Mutations in a minibinder against bacterial tRNA-specific adenosine deaminase

The target is bacterial tRNA-specific adenosine deaminase: MRPPRTSPSRTIRVGGDRRPDRHPSFVHEPPTDPHLDADRRWMEEAIREAAAAGARGEVPIGAVVVLGDRLLARAGNASVAVHDPTAHAEVRALRAAAHAARNYRLLETTLYVTLEPCVMCMGAALHARVARLVYGCADPKGGAAGSLFDLASDQRLNHRIAVTAGVAEDGCRALLREFFRTRRVPST

The starting minibinder is: MTPRERRTLLEEYADEADWNMQFFSPETQRKIEALLREFRRLETADAMRAVALKMQKTFEEAD

This is the structural model for those sequences.
């Protein structure tokens, strides 16, 4: 069973995308997106967490939670090490940020993550009232911020999260590809 | 092979490969999809492990 690739994400994104244009051959001035440099810097921190997770034998996914220009928390995937199916980078970062802020509501924060969040992690971000999600590479098979589902903009829910996709995308994807290219099958 | 053993092989190999292939080229995805179709039809552990090794090799050789 394959997901439909040609309808949901493009249809959902009509008219609302604030991303820079899709015509890179005409970019001869610095982008005017005020988040561009900061988003890349924070994604590089998330990538560092992802690489560290990979070095520990985890799927190399990393996340950071930021308020304004202040880092609240950082984390990598830890599901294997702690035997916890909820120990994704996003959930761990949100928990640590909420602990540091002494508030389970993380208003005005941005969650940066190297891979598009799944349904569980989007639910956590919604409960935390995260304002903005920035992710690196899409997860067509499991992603809930534009691929299989779009929980960030579902009108039936009581909170919205602004999404910026594709930041440092190639580096984020390369970490996953390399991890899986070299992974040994453990059962014989 | 017991039904439990078969479910374990499907969960360990097929589900993982299905998710992993999306980070590779369309050519690699097509190769893995074909191997997954074969894998899911097989009913002996030896045959299933042989296809799992082919999938592993396909990932290892992918750009």
């Amino acid at each position: 069973m394959r997901p439909p690739r040609t309808s949901p994400s493009r249809t959902i994104r009509v008219g609302g995308d604030r991303r820079p244009d899709r015509h890179p051959s005409f970019v001869h001035e610095p982008p005017t997106d005020p988040h561009l440099d900061a988003d890349r810097r924070w994604m590089e921190e998330a990538i560092r967490e992802a690489a560290a997770a990979g070095a520990r034998g985890e799927v190399p996914i990393g996340a950071v939670v930021v308020l304004g220009d202040r880092l609240l928390a950082r984390a990598g995937n830890a599901s294997v090490a702690v035997h916890d199916p909820t120990a994704h980078a996003e959930v761990r970062a949100l928990r640590a940020a909420a602990h540091a802020a002494r508030n389970y509501r993380l208003l005005e924060t941005t969650l940066y993550v190297t891979l598009e969040p799944c349904v569980m992690c989007m639910g956590a971000a919604l409960h935390a009232r995260v304002a903005r999600l920035v992710y690196g590479c899409a997860d067509p098979k499991g992603g809930a911020a534009g691929s299989l589902f779009d929980l960030a903009s579902d009108q039936r829910l009581n909170h919205r999260i602004a999404v910026t996709a594709g930041v440092a995308e190639d580096g984020c994807r390369a970490l996953l590809r390399e991890f899986f290219r070299t992974r040994r099958v453990p059962s014989t | 092979m017991t039904p439990r053993e078969r479910r374990t092989l499907l969960e360990e190999y097929a589900d993982e490969a299905d998710w992993n292939m999306q980070f590779f080229s369309p050519e690699t995805q097509r190769k893995i999809e074909a191997l997954l179709r074969e894998f899911r039809r097989l009913e002996t552990a030896d045959a299933m492990r042989a296809v799992a090794l082919k999938m592993q090799k396909t990932f290892e050789e992918a750009d």

All structures and binding outcomes here are computational predictions, and none has been measured.

The first candidate, Q56->V, leaves predicted binding about the same. In helix 3 of the binder, glutamine and valine both rest against target V185, so the smaller, nonpolar side chain seems to add nothing. The starting design remains the parent, the best design so far, on which the next candidate is built.

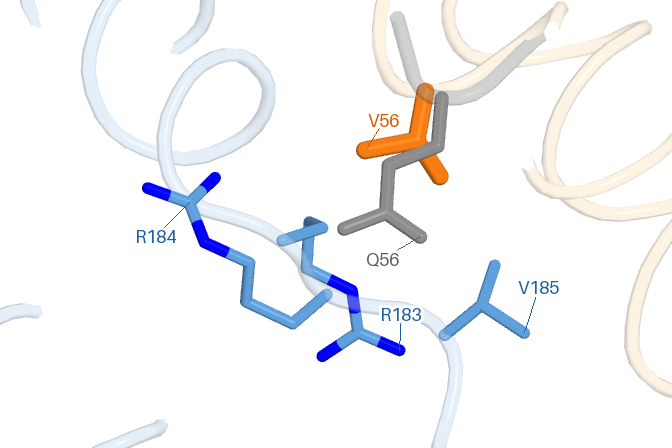
Q56->V near target R183, R184 and V185, with the old side chain gray, the new one orange and target residues blue. Only one of the repeated predictions is pictured each time, with dashes for its possible hydrogen bonds; the text follows the consensus of the predictions, so the two can differ.

Versus the parent, the L9->A variant is predicted to be a far stronger binder. L9, in helix 1, has no steady target contact, whereas alanine sits against target P186. Binder Y13 also gains target F180 and R184, and binder E16 gains F180, while binder W19 loses it. Removing bulk may let the helix settle better against this stretch of the target. The mutation is carried forward.

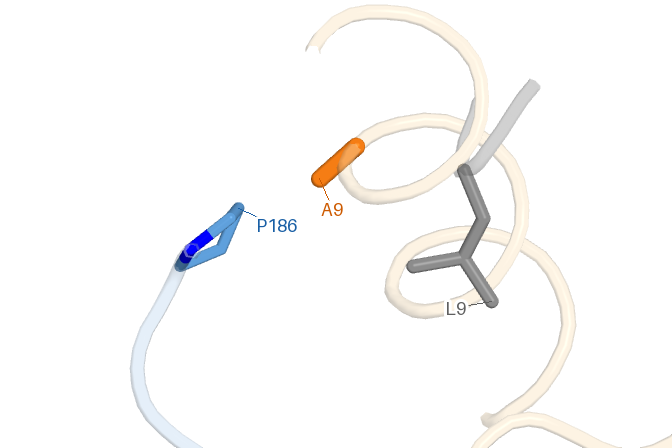
L9->A beside target P186, with the old binder laid onto the new pose.

N20->F registers as far tighter than the parent in the predictions. The helix 1 asparagine touches only target F180, but phenylalanine reaches target V59, L176 and F179 as well. The ring probably fills a hydrophobic pocket that a small polar amide leaves largely empty. This mutation joins A9 in the parent.

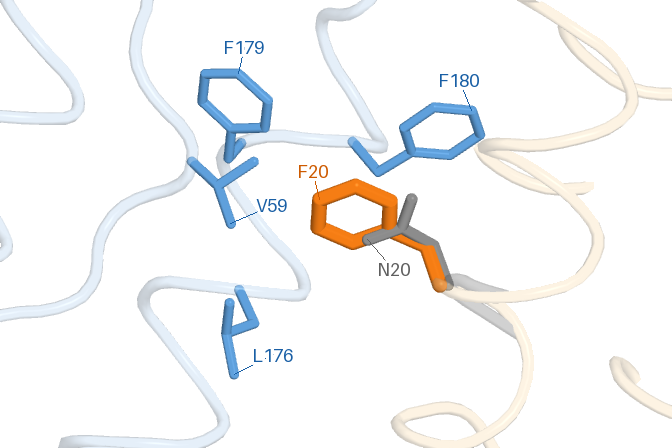
N20->F among target V59, L176, F179 and F180.

With A17->I, the binder is expected to hold the target far less tightly. This helix 1 position touches target F180 either way, but binder Y13 and E16 now lose their contacts with that ring. The branched isoleucine plausibly crowds a space suited to a methyl group, and A17 stays.

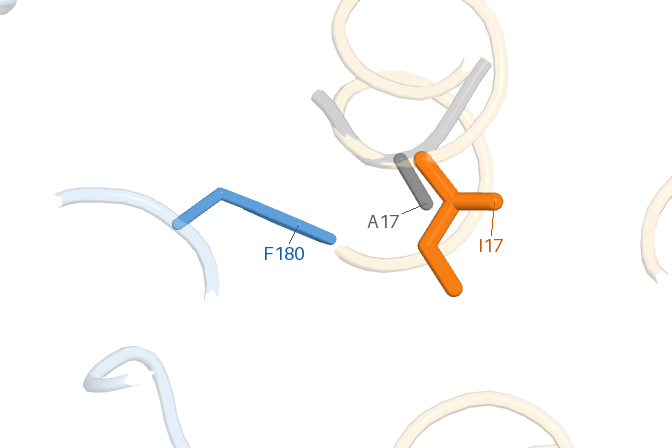
A17->I beside target F180.

F24->E is likely a wash for predicted binding. In the loop after helix 1, glutamate keeps the phenylalanine's packing against target R177 and adds a salt bridge to it. Binder L10 and Q22 also pick up target P186 and P140, respectively. The cost of stripping water from the charges may cancel these gains, and the parent is unchanged.

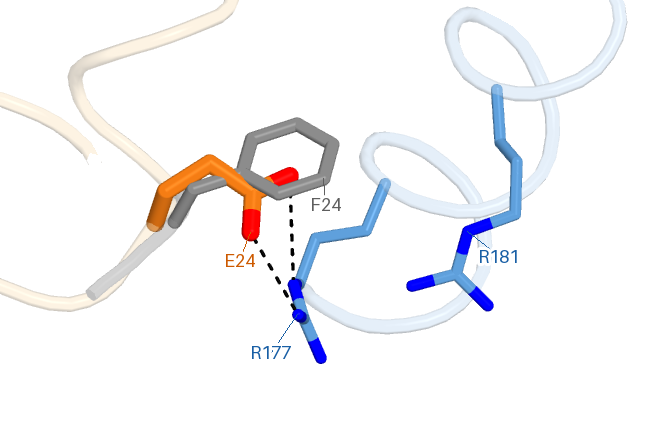
F24->E near target R177 and R181.

F20->L leaves the design a far weaker binder by prediction. Leucine still meets target L176, F179 and F180 from helix 1 but no longer reaches V59, and a new contact between binder F23 and target R173 does not compensate. The pocket seems to need the ring's size and shape as well as its hydrophobicity, so F20 stays.

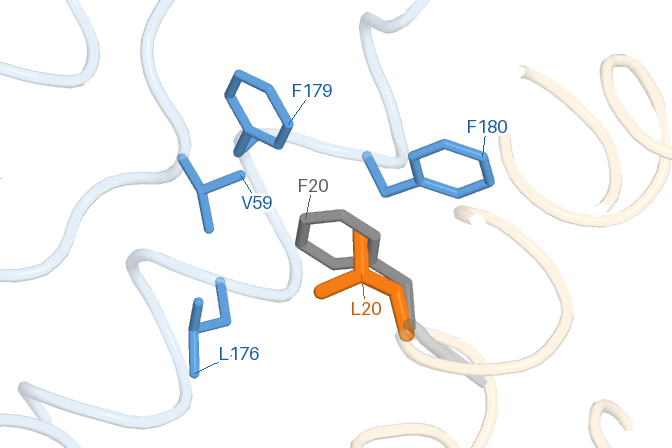
F20->L among target V59, L176, F179 and F180.

Against the parent, the R49->L variant is modelled as an equally good binder. The helix 3 arginine donates a hydrogen bond to the backbone of target P186, while leucine only grazes target V185, P186 and T188. Binder F23 again gains target R173. The hydrogen bond appears dispensable, but the mutation is not kept.

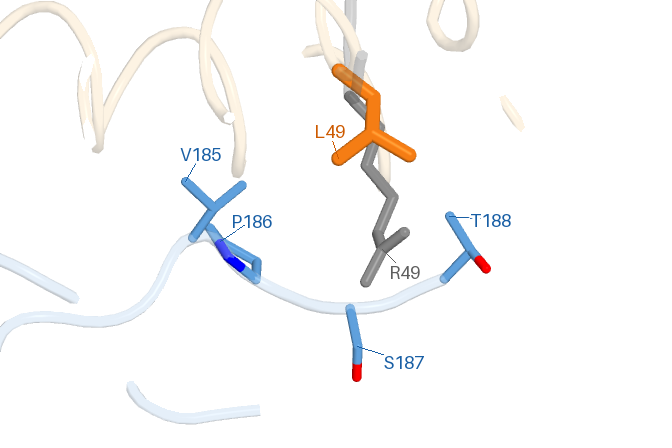
R49->L near target V185, P186, S187 and T188.

M1->Q comes out indistinguishable from the parent in computed binding. At the binder's N terminus, both residues make only glancing contact with target T188, which probably explains why polarity matters little here. M1 is retained.

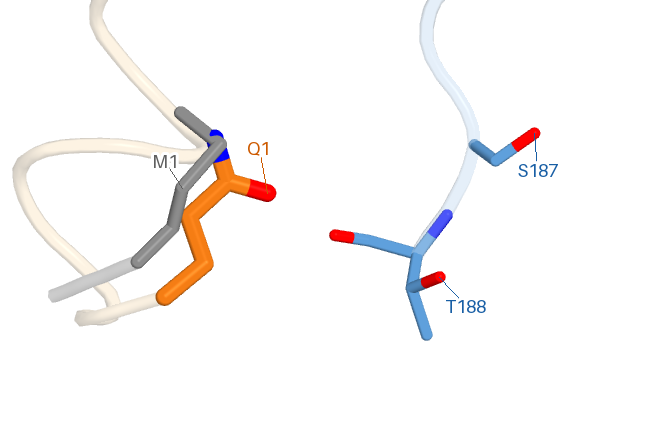
M1->Q near target S187 and T188.

With E16->Q, the binder is predicted to bind about as tightly. The helix 1 side chain still lies against target F180, and its salt bridge to target R183 becomes a hydrogen bond. A neutral group of similar shape seems sufficient, though the parent keeps E16.

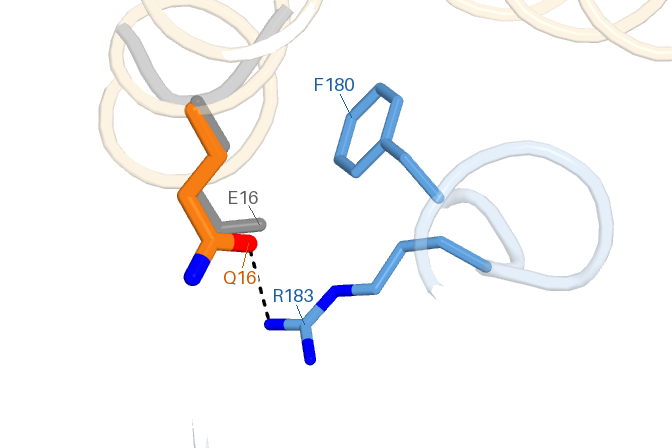
E16->Q beside target F180 and R183.

D18->N is likely neutral for modelled affinity. The helix 1 aspartate forms a salt bridge with target K141, which asparagine scarcely reaches. The ion pair apparently contributes little, perhaps because water competes for both charges. The mutation is not carried forward.

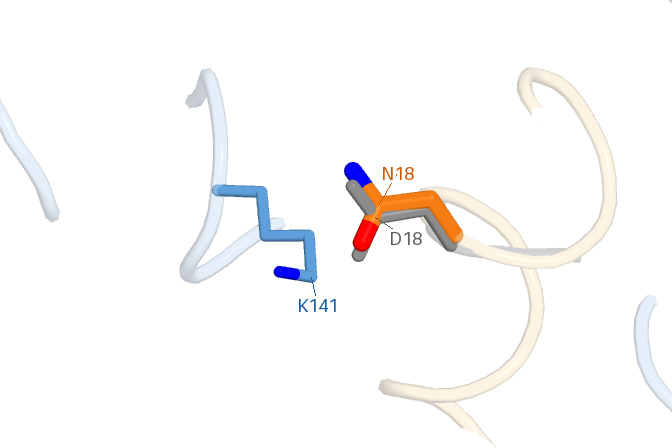
D18->N beside target K141.

R49->N leaves expected binding essentially unchanged. Asparagine gives up the hydrogen bond from helix 3 to the target P186 backbone and merely brushes V185 and P186, while binder F23 gains target R173. Together with the leucine variant, this suggests a position that accepts polar and nonpolar residues alike. R49 stays.

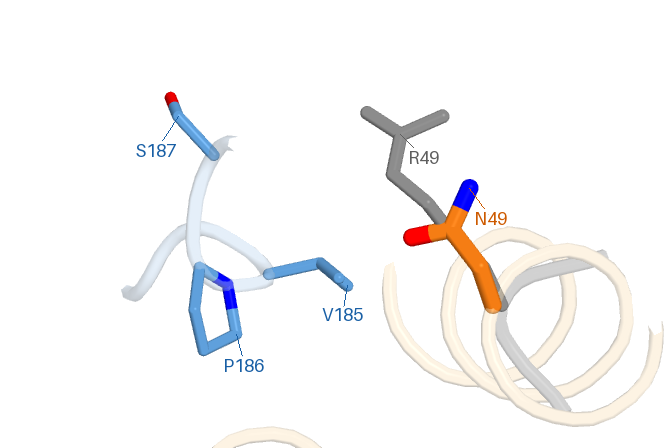
R49->N near target V185, P186 and S187.

Compared with the parent, the F59->L variant is predicted to be the weaker binder. Both helix 3 residues lean on target F180 and hydrogen-bond through their backbone to target R181. Binder W19 and F23 even gain target L176 and R173, respectively, so the contacts alone do not explain the loss. An aromatic ring may cover target F180 better, and F59 is kept.

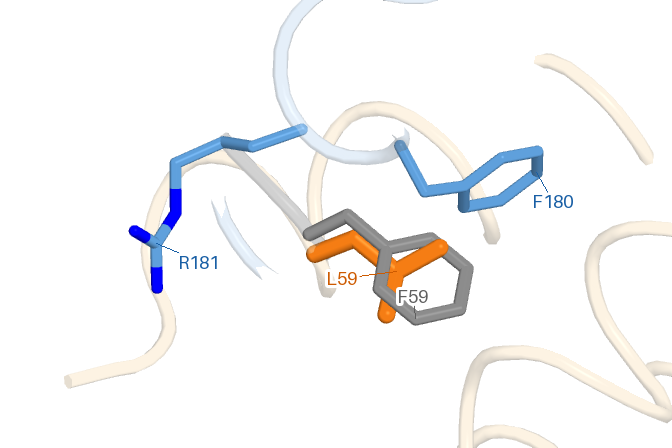
F59->L beside target F180 and R181.

F24->Y is computed to bind more loosely than the parent. From the binder loop, tyrosine preserves the packing against target R177 and adds a hydrogen bond to its backbone. The contacts give no clear reason for the decline, although accommodating the hydroxyl could cost more than the bond returns. The mutation is dropped.

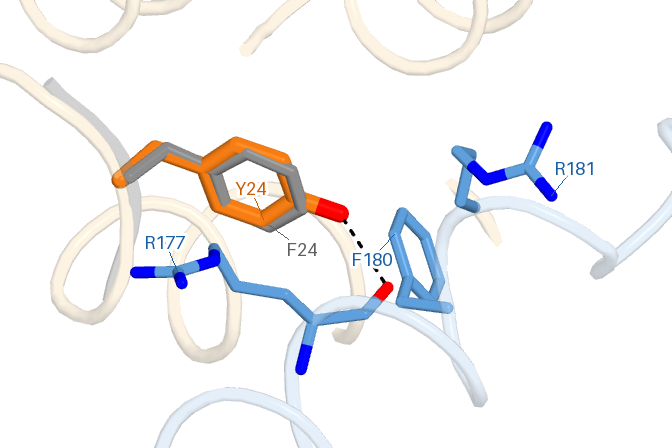
F24->Y near target R177, F180 and R181.

With W19->R, the modelled binder holds the target far less tightly. The helix 1 tryptophan nestles against target V59, L115, D139 and K141 and hydrogen-bonds to D139. Arginine only skims target I61, L115, D139 and K141, and new contacts of binder Q22 with target P140 and binder F23 with target R173 do not make up for it. A flexible, charged chain is probably a poor fit for this partly hydrophobic site, so W19 stays.

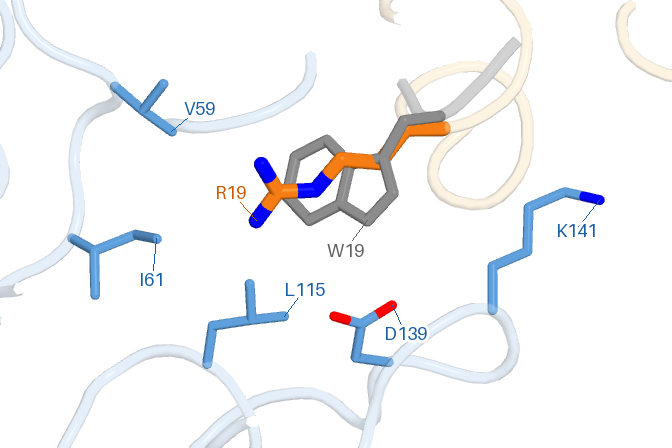
W19->R among target V59, I61, L115, D139 and K141.

F59->D is likely a large setback for predicted affinity. Aspartate retains the helix 3 contact with target F180 and the backbone hydrogen bond to target R181, while binder L10, W19 and F23 gain target P186, L176 and R173, respectively. The penalty presumably comes from setting a short, charged side chain against an aromatic ring, which fits the milder loss with leucine. F59 is retained.

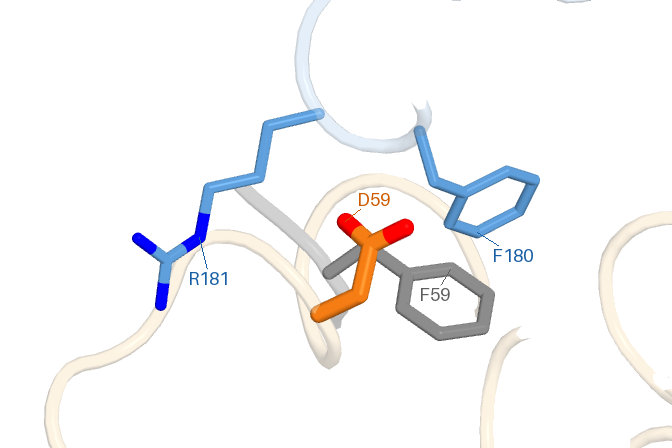
F59->D beside target F180 and R181.

W19->Y leaves the design an about equally good binder by prediction. Tyrosine in helix 1 keeps the hydrogen bond to target D139 and the packing against D139 and K141, but loses target V59 and L115. Elsewhere, binder R49 gains target T188 and binder F20 loses target L176. Set beside the arginine result, this suggests that an aromatic ring bearing a hydrogen-bond donor is what matters. The parent is unchanged.

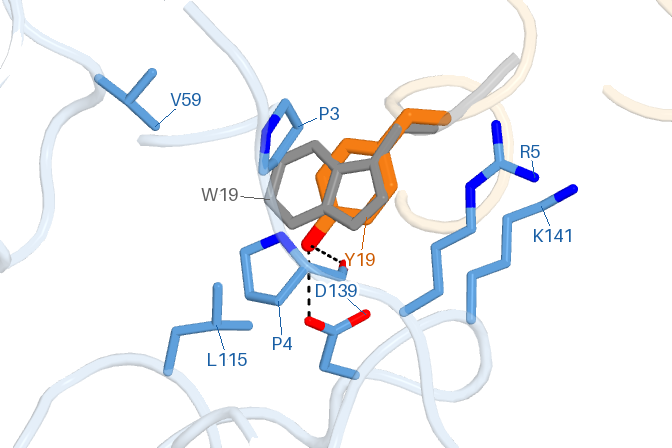
W19->Y with target residues including V59, L115, D139 and K141.

The best design overall carries L9->A + N20->F and is predicted to bind far better than the start, with a confidently modelled interface. Its sequence is: MTPRERRTALEEYADEADWFMQFFSPETQRKIEALLREFRRLETADAMRAVALKMQKTFEEAD

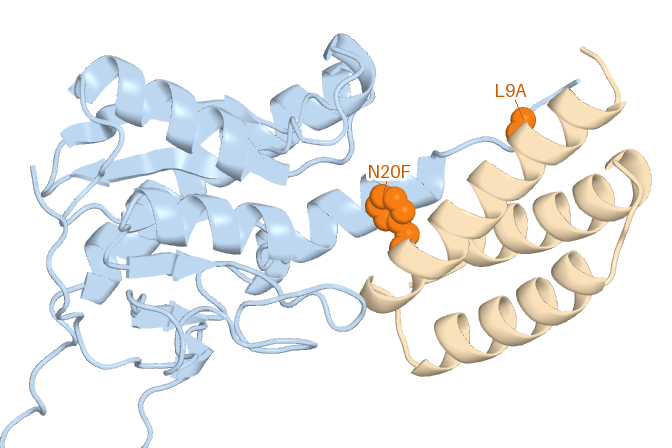
The whole final complex, with the target pale blue, the binder pale orange and side chains that differ from the start shown as orange spheres.

For this target, the predictions favor an interface carried by aromatic side chains, mostly on binder helix 1. Position 20 does best with phenylalanine in the pocket of target V59, L176, F179 and F180. Position 19 takes tryptophan or tyrosine, hydrogen-bonded to target D139, and position 59 in helix 3 prefers phenylalanine against target F180. Small residues are favored at binder positions 9 and 17, where alanine seems to leave room for binder Y13 and E16 to reach target F180. Binder Y13 and F23 add further packing, though neither is varied here.

The predictions disfavor bulk at binder positions 9 and 17, smaller nonaromatic residues at 20 and 59, arginine at 19 and tyrosine at 24. They are largely indifferent to the substitutions tried at 1, 16, 18, 49 and 56, the last tested only in the starting design. Adding or removing a salt bridge changes predicted binding little, so the close fit of nonpolar surfaces appears to matter more here than the pairing of charges.